The target was ribosomal RNA large subunit methyltransferase H from an unclassified deltaproteobacterium. Its binding site combined a hydrophobic patch, formed by a helix and the loop leading into it, with neighboring charged and polar side chains.

Target sequence: MRLTCISIGKVKDSPQQRLCDDYGKRLSHYVRYEERTLKAIKGKFDADEIRQRESRLLLDAVPPNSIVLVLDERGETPDSQKFAAQMKLHLASGRDLTFLIGGAFGHSDEVRQRADQLLALSSLTLPHELARVVLLEQLYRAMTIVRGEPYHK

Starting binder, a helical miniprotein of 76 residues: SFLSPEERRIFRAARRRWRRRLAGGPAARAAGRRFQRFFGSARAWMREREEDRSERLRELRRVWLEELARRARRLR

At the start, binder Phe38 in helix 2 and Leu60 and Trp64 in helix 3 covered hydrophobic target residues including Leu126, Leu130, Val133 and Val134. Binder Arg49 and Asp52 formed salt bridges with target Glu137 and Arg141, respectively.

Each design made one or two swaps in the incumbent, the best binder so far. All structures and binding changes came from a computer model's assessment of each complex, and none was measured.

## Design 1: p.Arg56Tyr

With p.Arg56Tyr in helix 3, the modelled interface deteriorated sharply. Arginine had rested against target Tyr23 and Arg26, despite sharing the latter's charge. Tyrosine removed that potential repulsion, yet the binder could no longer be placed reliably. A bulky ring may have fitted poorly where a flexible chain had lain.

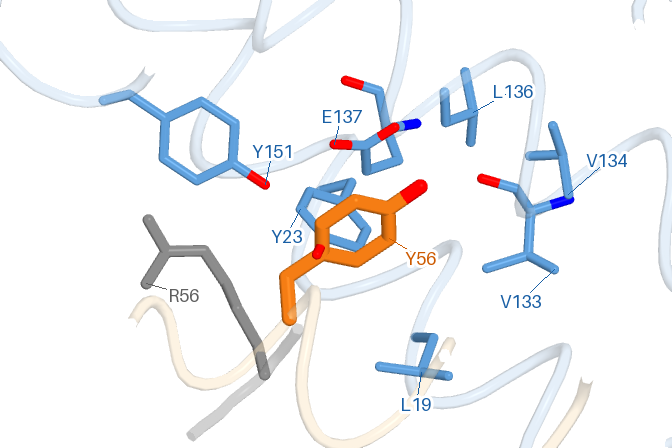
The p.Arg56Tyr swap overlaid on the earlier pose, with the old side chain gray, the new one orange and target residues, including Leu19, Tyr23 and Glu137, blue. In every panel, a dashed line is a polar contact in that particular model; the description keeps to bonds found in a majority of the models.

## Design 2: p.Glu51Asp

The calculation favored p.Glu51Asp, in the loop between helices 2 and 3, and this design became the incumbent. Neither acid touched the target consistently, and binder Trp45 lost its packing against target Glu137, so the contacts did not explain the gain.

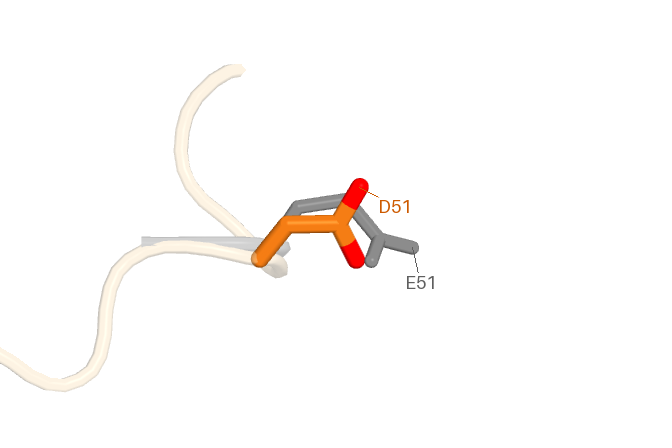
The p.Glu51Asp swap, with no target residue near enough to be drawn.

## Design 3: p.Arg19Glu

A charge reversal in helix 1, p.Arg19Glu, was predicted to bind far worse. Binder Arg19 had made no lasting contact with the target, and the variant had no dependable placement. An indirect effect on the binder's fold or overall charge was possible.

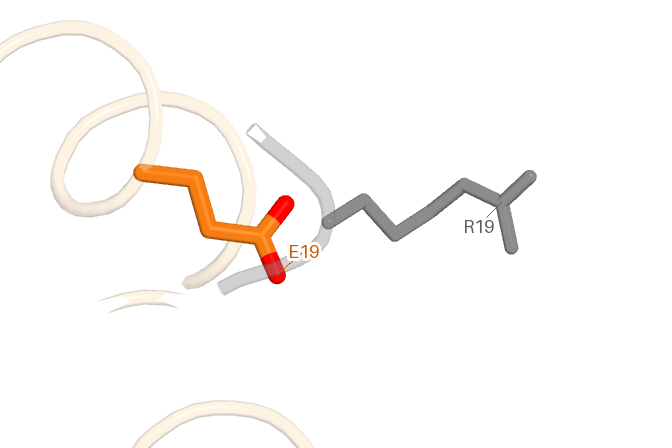
The p.Arg19Glu swap overlaid on the earlier pose, with no target residue within drawing range.

## Design 4: p.Ser41Leu and p.Glu67Thr

Computed binding went up when p.Ser41Leu in helix 2 was paired with p.Glu67Thr in helix 3, and both were carried forward. Serine had touched target Ser122, whereas leucine reached Thr125 and Leu126, plausibly burying more nonpolar surface. Threonine kept glutamate's contacts with target Pro127 and Leu130. Binder Phe38 also exchanged target Leu124 for Pro127, and binder Trp45 gained a hydrogen bond to target Glu137. Neither swap could be credited alone.

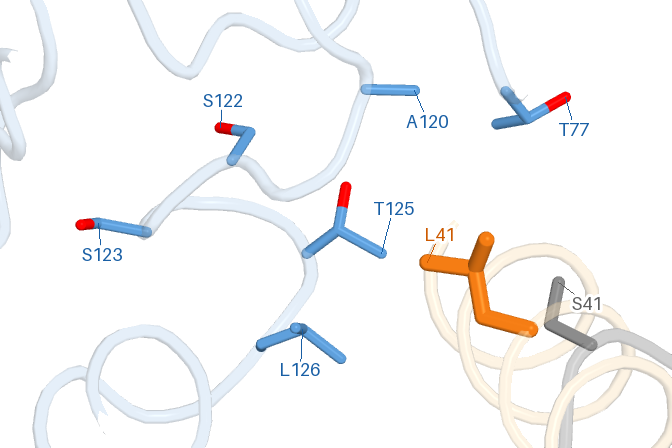
The p.Ser41Leu swap among target residues including Ser122, Thr125 and Leu126.

## Design 5: p.Thr67Glu and p.Arg71Gln

The reversion p.Thr67Glu, together with p.Arg71Gln one helical turn away, improved the modelled interface and gave a new incumbent. Binder residue 67 still lay against target Pro127 and Leu130. Arginine had hydrogen-bonded to the backbone of target Thr125 and packed against Pro127, while glutamine only grazed them. Binder Phe38 lost contact with target Pro127 too, leaving no evident reason for the improvement.

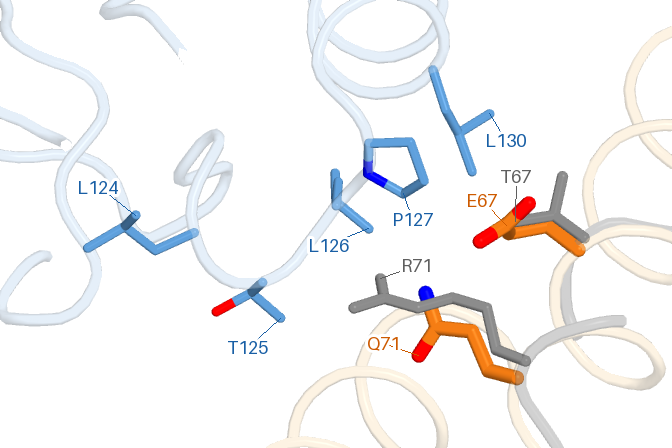
The p.Thr67Glu and p.Arg71Gln swaps beside target Thr125, Pro127 and Leu130.

## Design 6: p.Arg56Lys and p.Val63Ala

Two helix 3 swaps, p.Arg56Lys and p.Val63Ala, were strongly disfavored by the calculation. In the incumbent, Arg56 had a salt bridge to target Asp22 alongside its packing, and Val63 touched target Gln16. The variant gave no trustworthy complex. Lysine preserved the charge, so losing arginine's flat guanidinium group, valine's bulk or both may have been responsible.

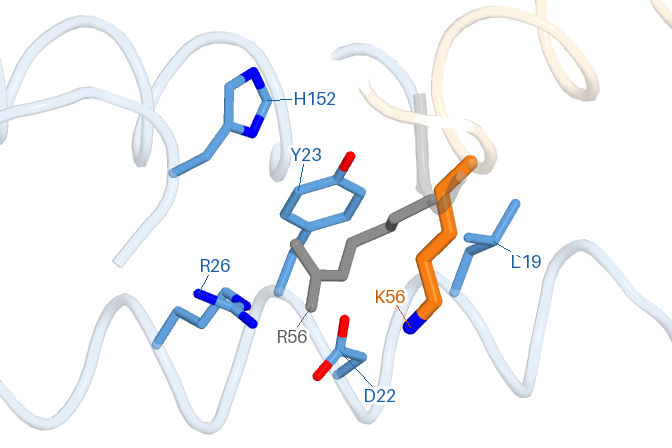
The p.Arg56Lys swap overlaid on the earlier pose near target Asp22, Tyr23 and Arg26.

## Design 7: p.Leu41Phe and p.Gln71Arg

Combining p.Leu41Phe with the reversion p.Gln71Arg sent computed binding steeply down. Leucine had contacted target Thr77 and Leu126, whereas phenylalanine met Thr77 and Ala120. Arginine recovered its hydrogen bond to the target's Thr125 backbone, but binder Arg49 lost its own to target Gln138. The ring may have displaced helix 2, although the two swaps' effects could not be separated.

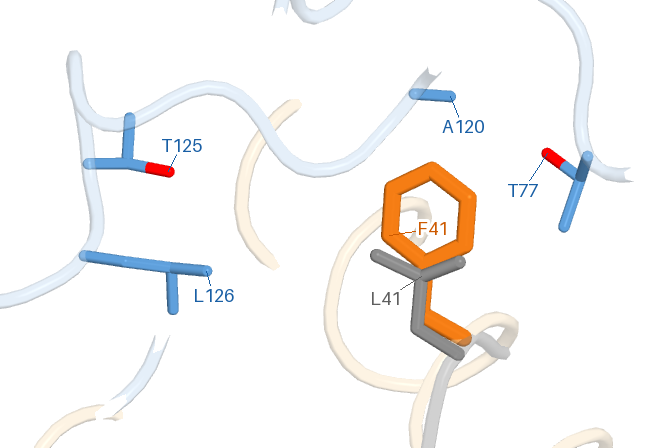
The p.Leu41Phe swap with target Thr77, Ala120, Thr125 and Leu126.

## Design 8: p.Val63Leu

The design carrying p.Val63Leu in helix 3 was predicted to bind better and took over as incumbent. Valine had reached only target Gln16, while the longer leucine also met Pro15. Covering proline's nonpolar ring may have outweighed the losses elsewhere: binder Leu41 loosened from target Leu126, and target Glu137 lost its hydrogen bond with binder Trp45 and its packing with binder Arg49.

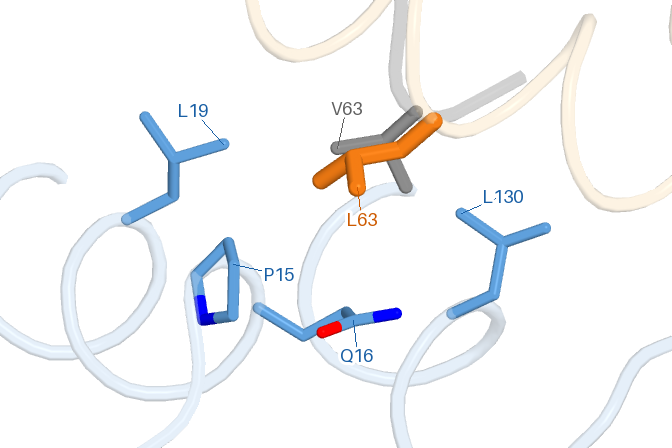
The p.Val63Leu swap beside target Pro15, Gln16, Leu19 and Leu130.

## Design 9: p.Leu41Ile

The modelled interface deteriorated with p.Leu41Ile. Leucine had by now only brushed target Thr77, Ala120, Thr125 and Leu126. Isoleucine settled against the first two, and binder Arg49 regained packing with target Glu137, but binder Phe38 lost target Leu130. Branching nearer the backbone may have altered how helix 2 sat on the hydrophobic patch.

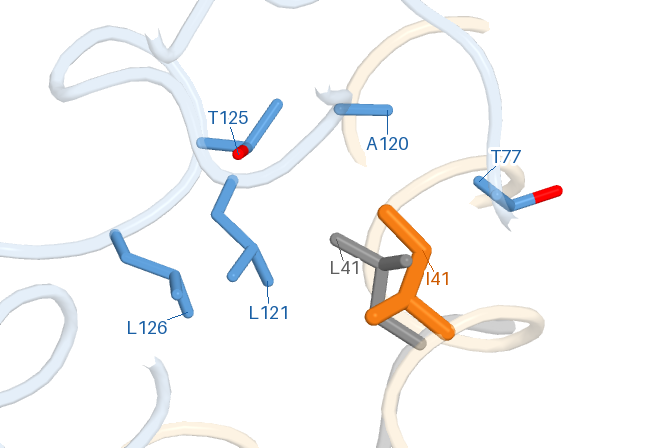
The p.Leu41Ile swap among target residues including Thr77, Ala120 and Leu126.

## Design 10: p.Arg49Ile and p.Glu67Gln

Together, p.Arg49Ile in helix 2 and p.Glu67Gln in helix 3 lowered computed binding greatly. Arginine had supplied a salt bridge to target Glu137 and a hydrogen bond to Gln138, neither of which isoleucine's side chain could form. Glutamine retained target Pro127 and Leu130 and added Leu126. The missing polar bonds seemed the likelier cause, though binder Phe38 also lost packing and binder Arg37 lost a salt bridge to target Glu73.

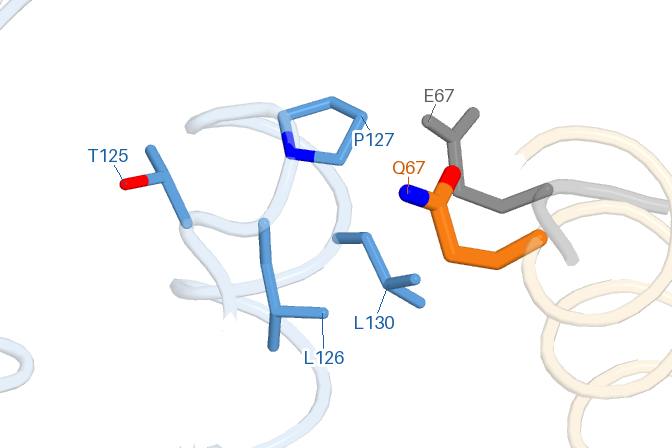
The p.Glu67Gln swap with target Thr125, Leu126, Pro127 and Leu130.

## Design 11: p.Arg49Lys and p.Leu63His

The pair p.Arg49Lys and p.Leu63His was predicted to bind much worse, and its position on the target was uncertain. Lysine may have been unable to engage target Glu137 and Gln138 together as arginine had. Alternatively, polar histidine may have been a poor substitute for leucine against target Pro15 and Gln16.

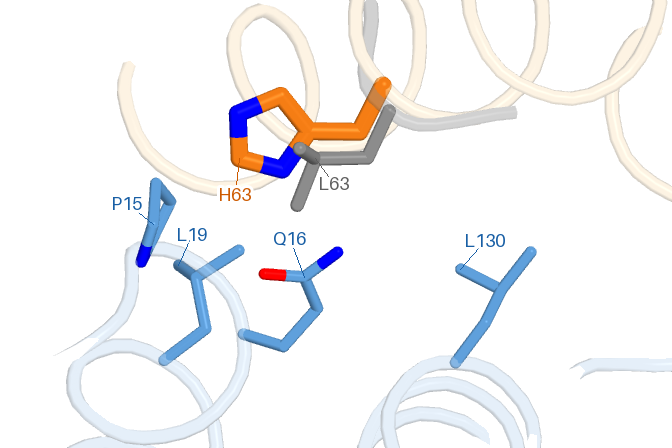
The p.Leu63His swap overlaid on the earlier pose near target Pro15, Gln16 and Leu19.

## Design 12: p.Arg49Lys and p.Glu67Tyr

When p.Arg49Lys came with p.Glu67Tyr instead, the calculation again disfavored the design heavily and yielded no reliable arrangement. The repetition suggested that positive charge alone was insufficient at binder position 49. Lysine was never tested by itself, however, and tyrosine might have crowded target Pro127 and Leu130.

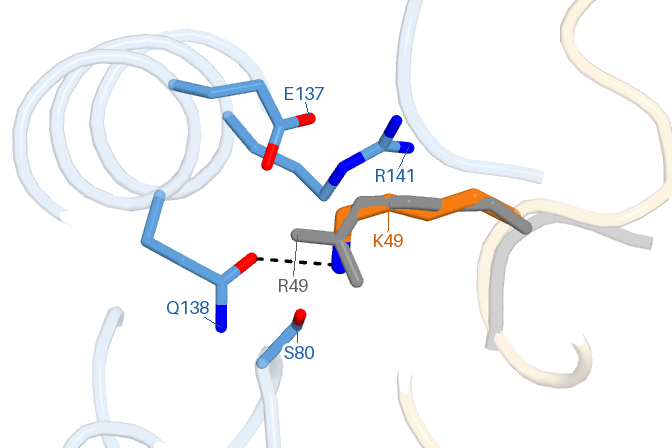
The p.Arg49Lys swap with target Ser80, Glu137, Gln138 and Arg141.

## Design 13: p.Asp52Leu and p.Glu67Arg

With p.Asp52Leu in the loop and p.Glu67Arg in helix 3, the modelled interface deteriorated severely. No new contacts could be assigned with confidence. Leucine could not replace aspartate's salt bridge to target Arg141, and arginine reversed the charge beside target Pro127 and Leu130. Either change might have accounted for the drop.

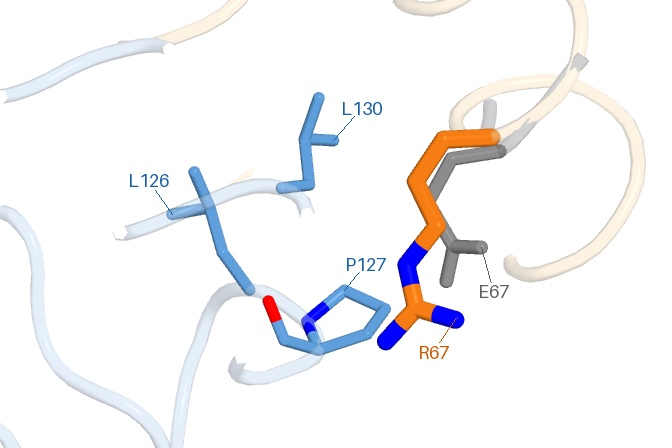
The p.Glu67Arg swap overlaid on the earlier pose beside target Leu126, Pro127 and Leu130.

## Design 14: p.Glu59Gln

Computed binding was essentially unchanged by p.Glu59Gln in helix 3, so the incumbent stayed. Glutamate had leaned on target Leu19, which glutamine only skimmed and binder Leu60 no longer packed against. The acid had formed no salt bridge with the target, perhaps explaining why its charge was dispensable.

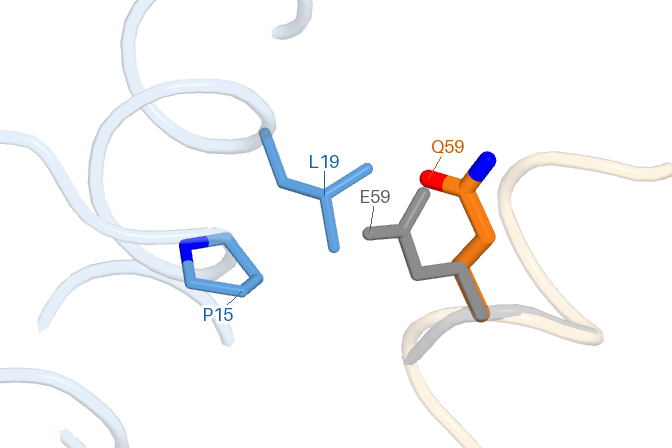
The p.Glu59Gln swap beside target Pro15 and Leu19.

## Design 15: p.Arg34Lys

The calculation disfavored p.Arg34Lys in helix 2. Arginine had lightly touched target Leu124 and Thr125, and lysine sat more firmly against Thr125. Although binder Leu41 and Trp45 gained contacts, binder Phe38 lost target Thr125 and Leu130, and binder Trp64 lost target Leu126. That aromatic packing may have mattered more than the additions.

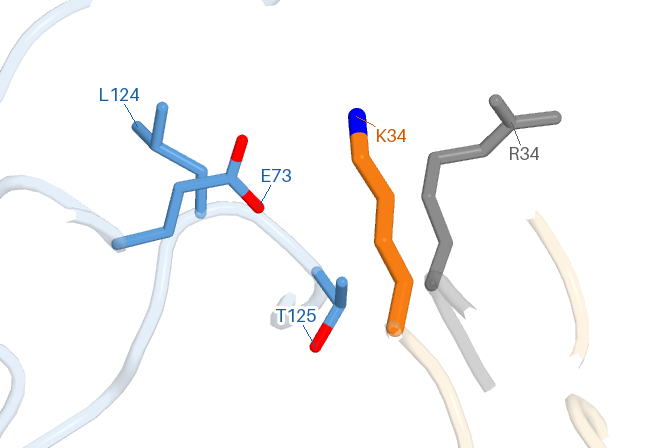
The p.Arg34Lys swap with target Glu73, Leu124 and Thr125.

## Design 16: p.Leu41His

With p.Leu41His, the binder was predicted to bind worse. Histidine replaced leucine's light contacts with packing against target Thr77 and Ser122. Binder Phe38 left target Thr125 and Leu130 for Ser122 and Ser123, and binder Arg37 lost its salt bridge to target Glu73. As with isoleucine, closer local contact seemed to come at the neighbors' expense.

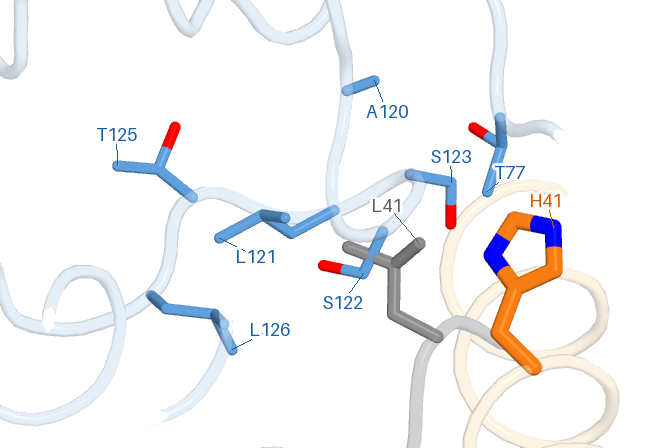
The p.Leu41His swap among target residues including Thr77, Ser122 and Leu126.

## What the target wanted from a binder

Design 8 was the best overall and was predicted to bind far better than the start, with a confidently modelled interface. It carried p.Ser41Leu, p.Glu51Asp, p.Val63Leu and p.Arg71Gln.

Final sequence: SFLSPEERRIFRAARRRWRRRLAGGPAARAAGRRFQRFFGLARAWMREREDDRSERLRELRRLWLEELARQARRLR

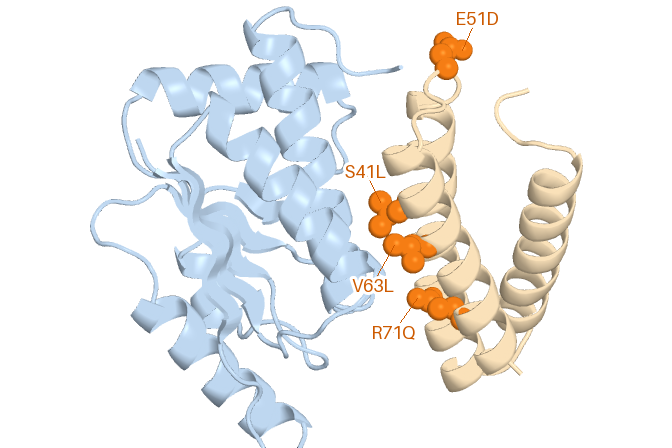
The whole final complex, with the target pale blue, the binder pale orange and side chains that differ from the start as orange spheres.

The predictions favored a hydrophobic center, with binder Phe38, Leu60 and Trp64 covering target Leu126, Leu130, Val133 and Val134, although these three were never swapped. Around it, binder Arg37, Arg49, Asp52 and Arg56 paired with target Glu73, Glu137, Arg141 and Asp22, respectively, while binder Glu48 hydrogen-bonded to target Ser80.

Leucine was preferred to valine at binder position 63, where it reached target Pro15, and to isoleucine or histidine at position 41. Aspartate was favored at position 51 for no visible reason, and position 59 accepted glutamate or glutamine. Binder Glu67, against target Pro127 and Leu130, and binder Gln71, hydrogen-bonded to the target's Thr125 backbone in the final model, were supported only as a pair.

The calculations argued against tyrosine at binder position 56, glutamate at 19 and lysine at 34. Less directly, paired swaps argued against replacing binder Arg49 or Asp52, or putting lysine at 56 or phenylalanine at 41. They also suggested avoiding any swap that gained a local contact while drawing binder Phe38 away from target Leu130.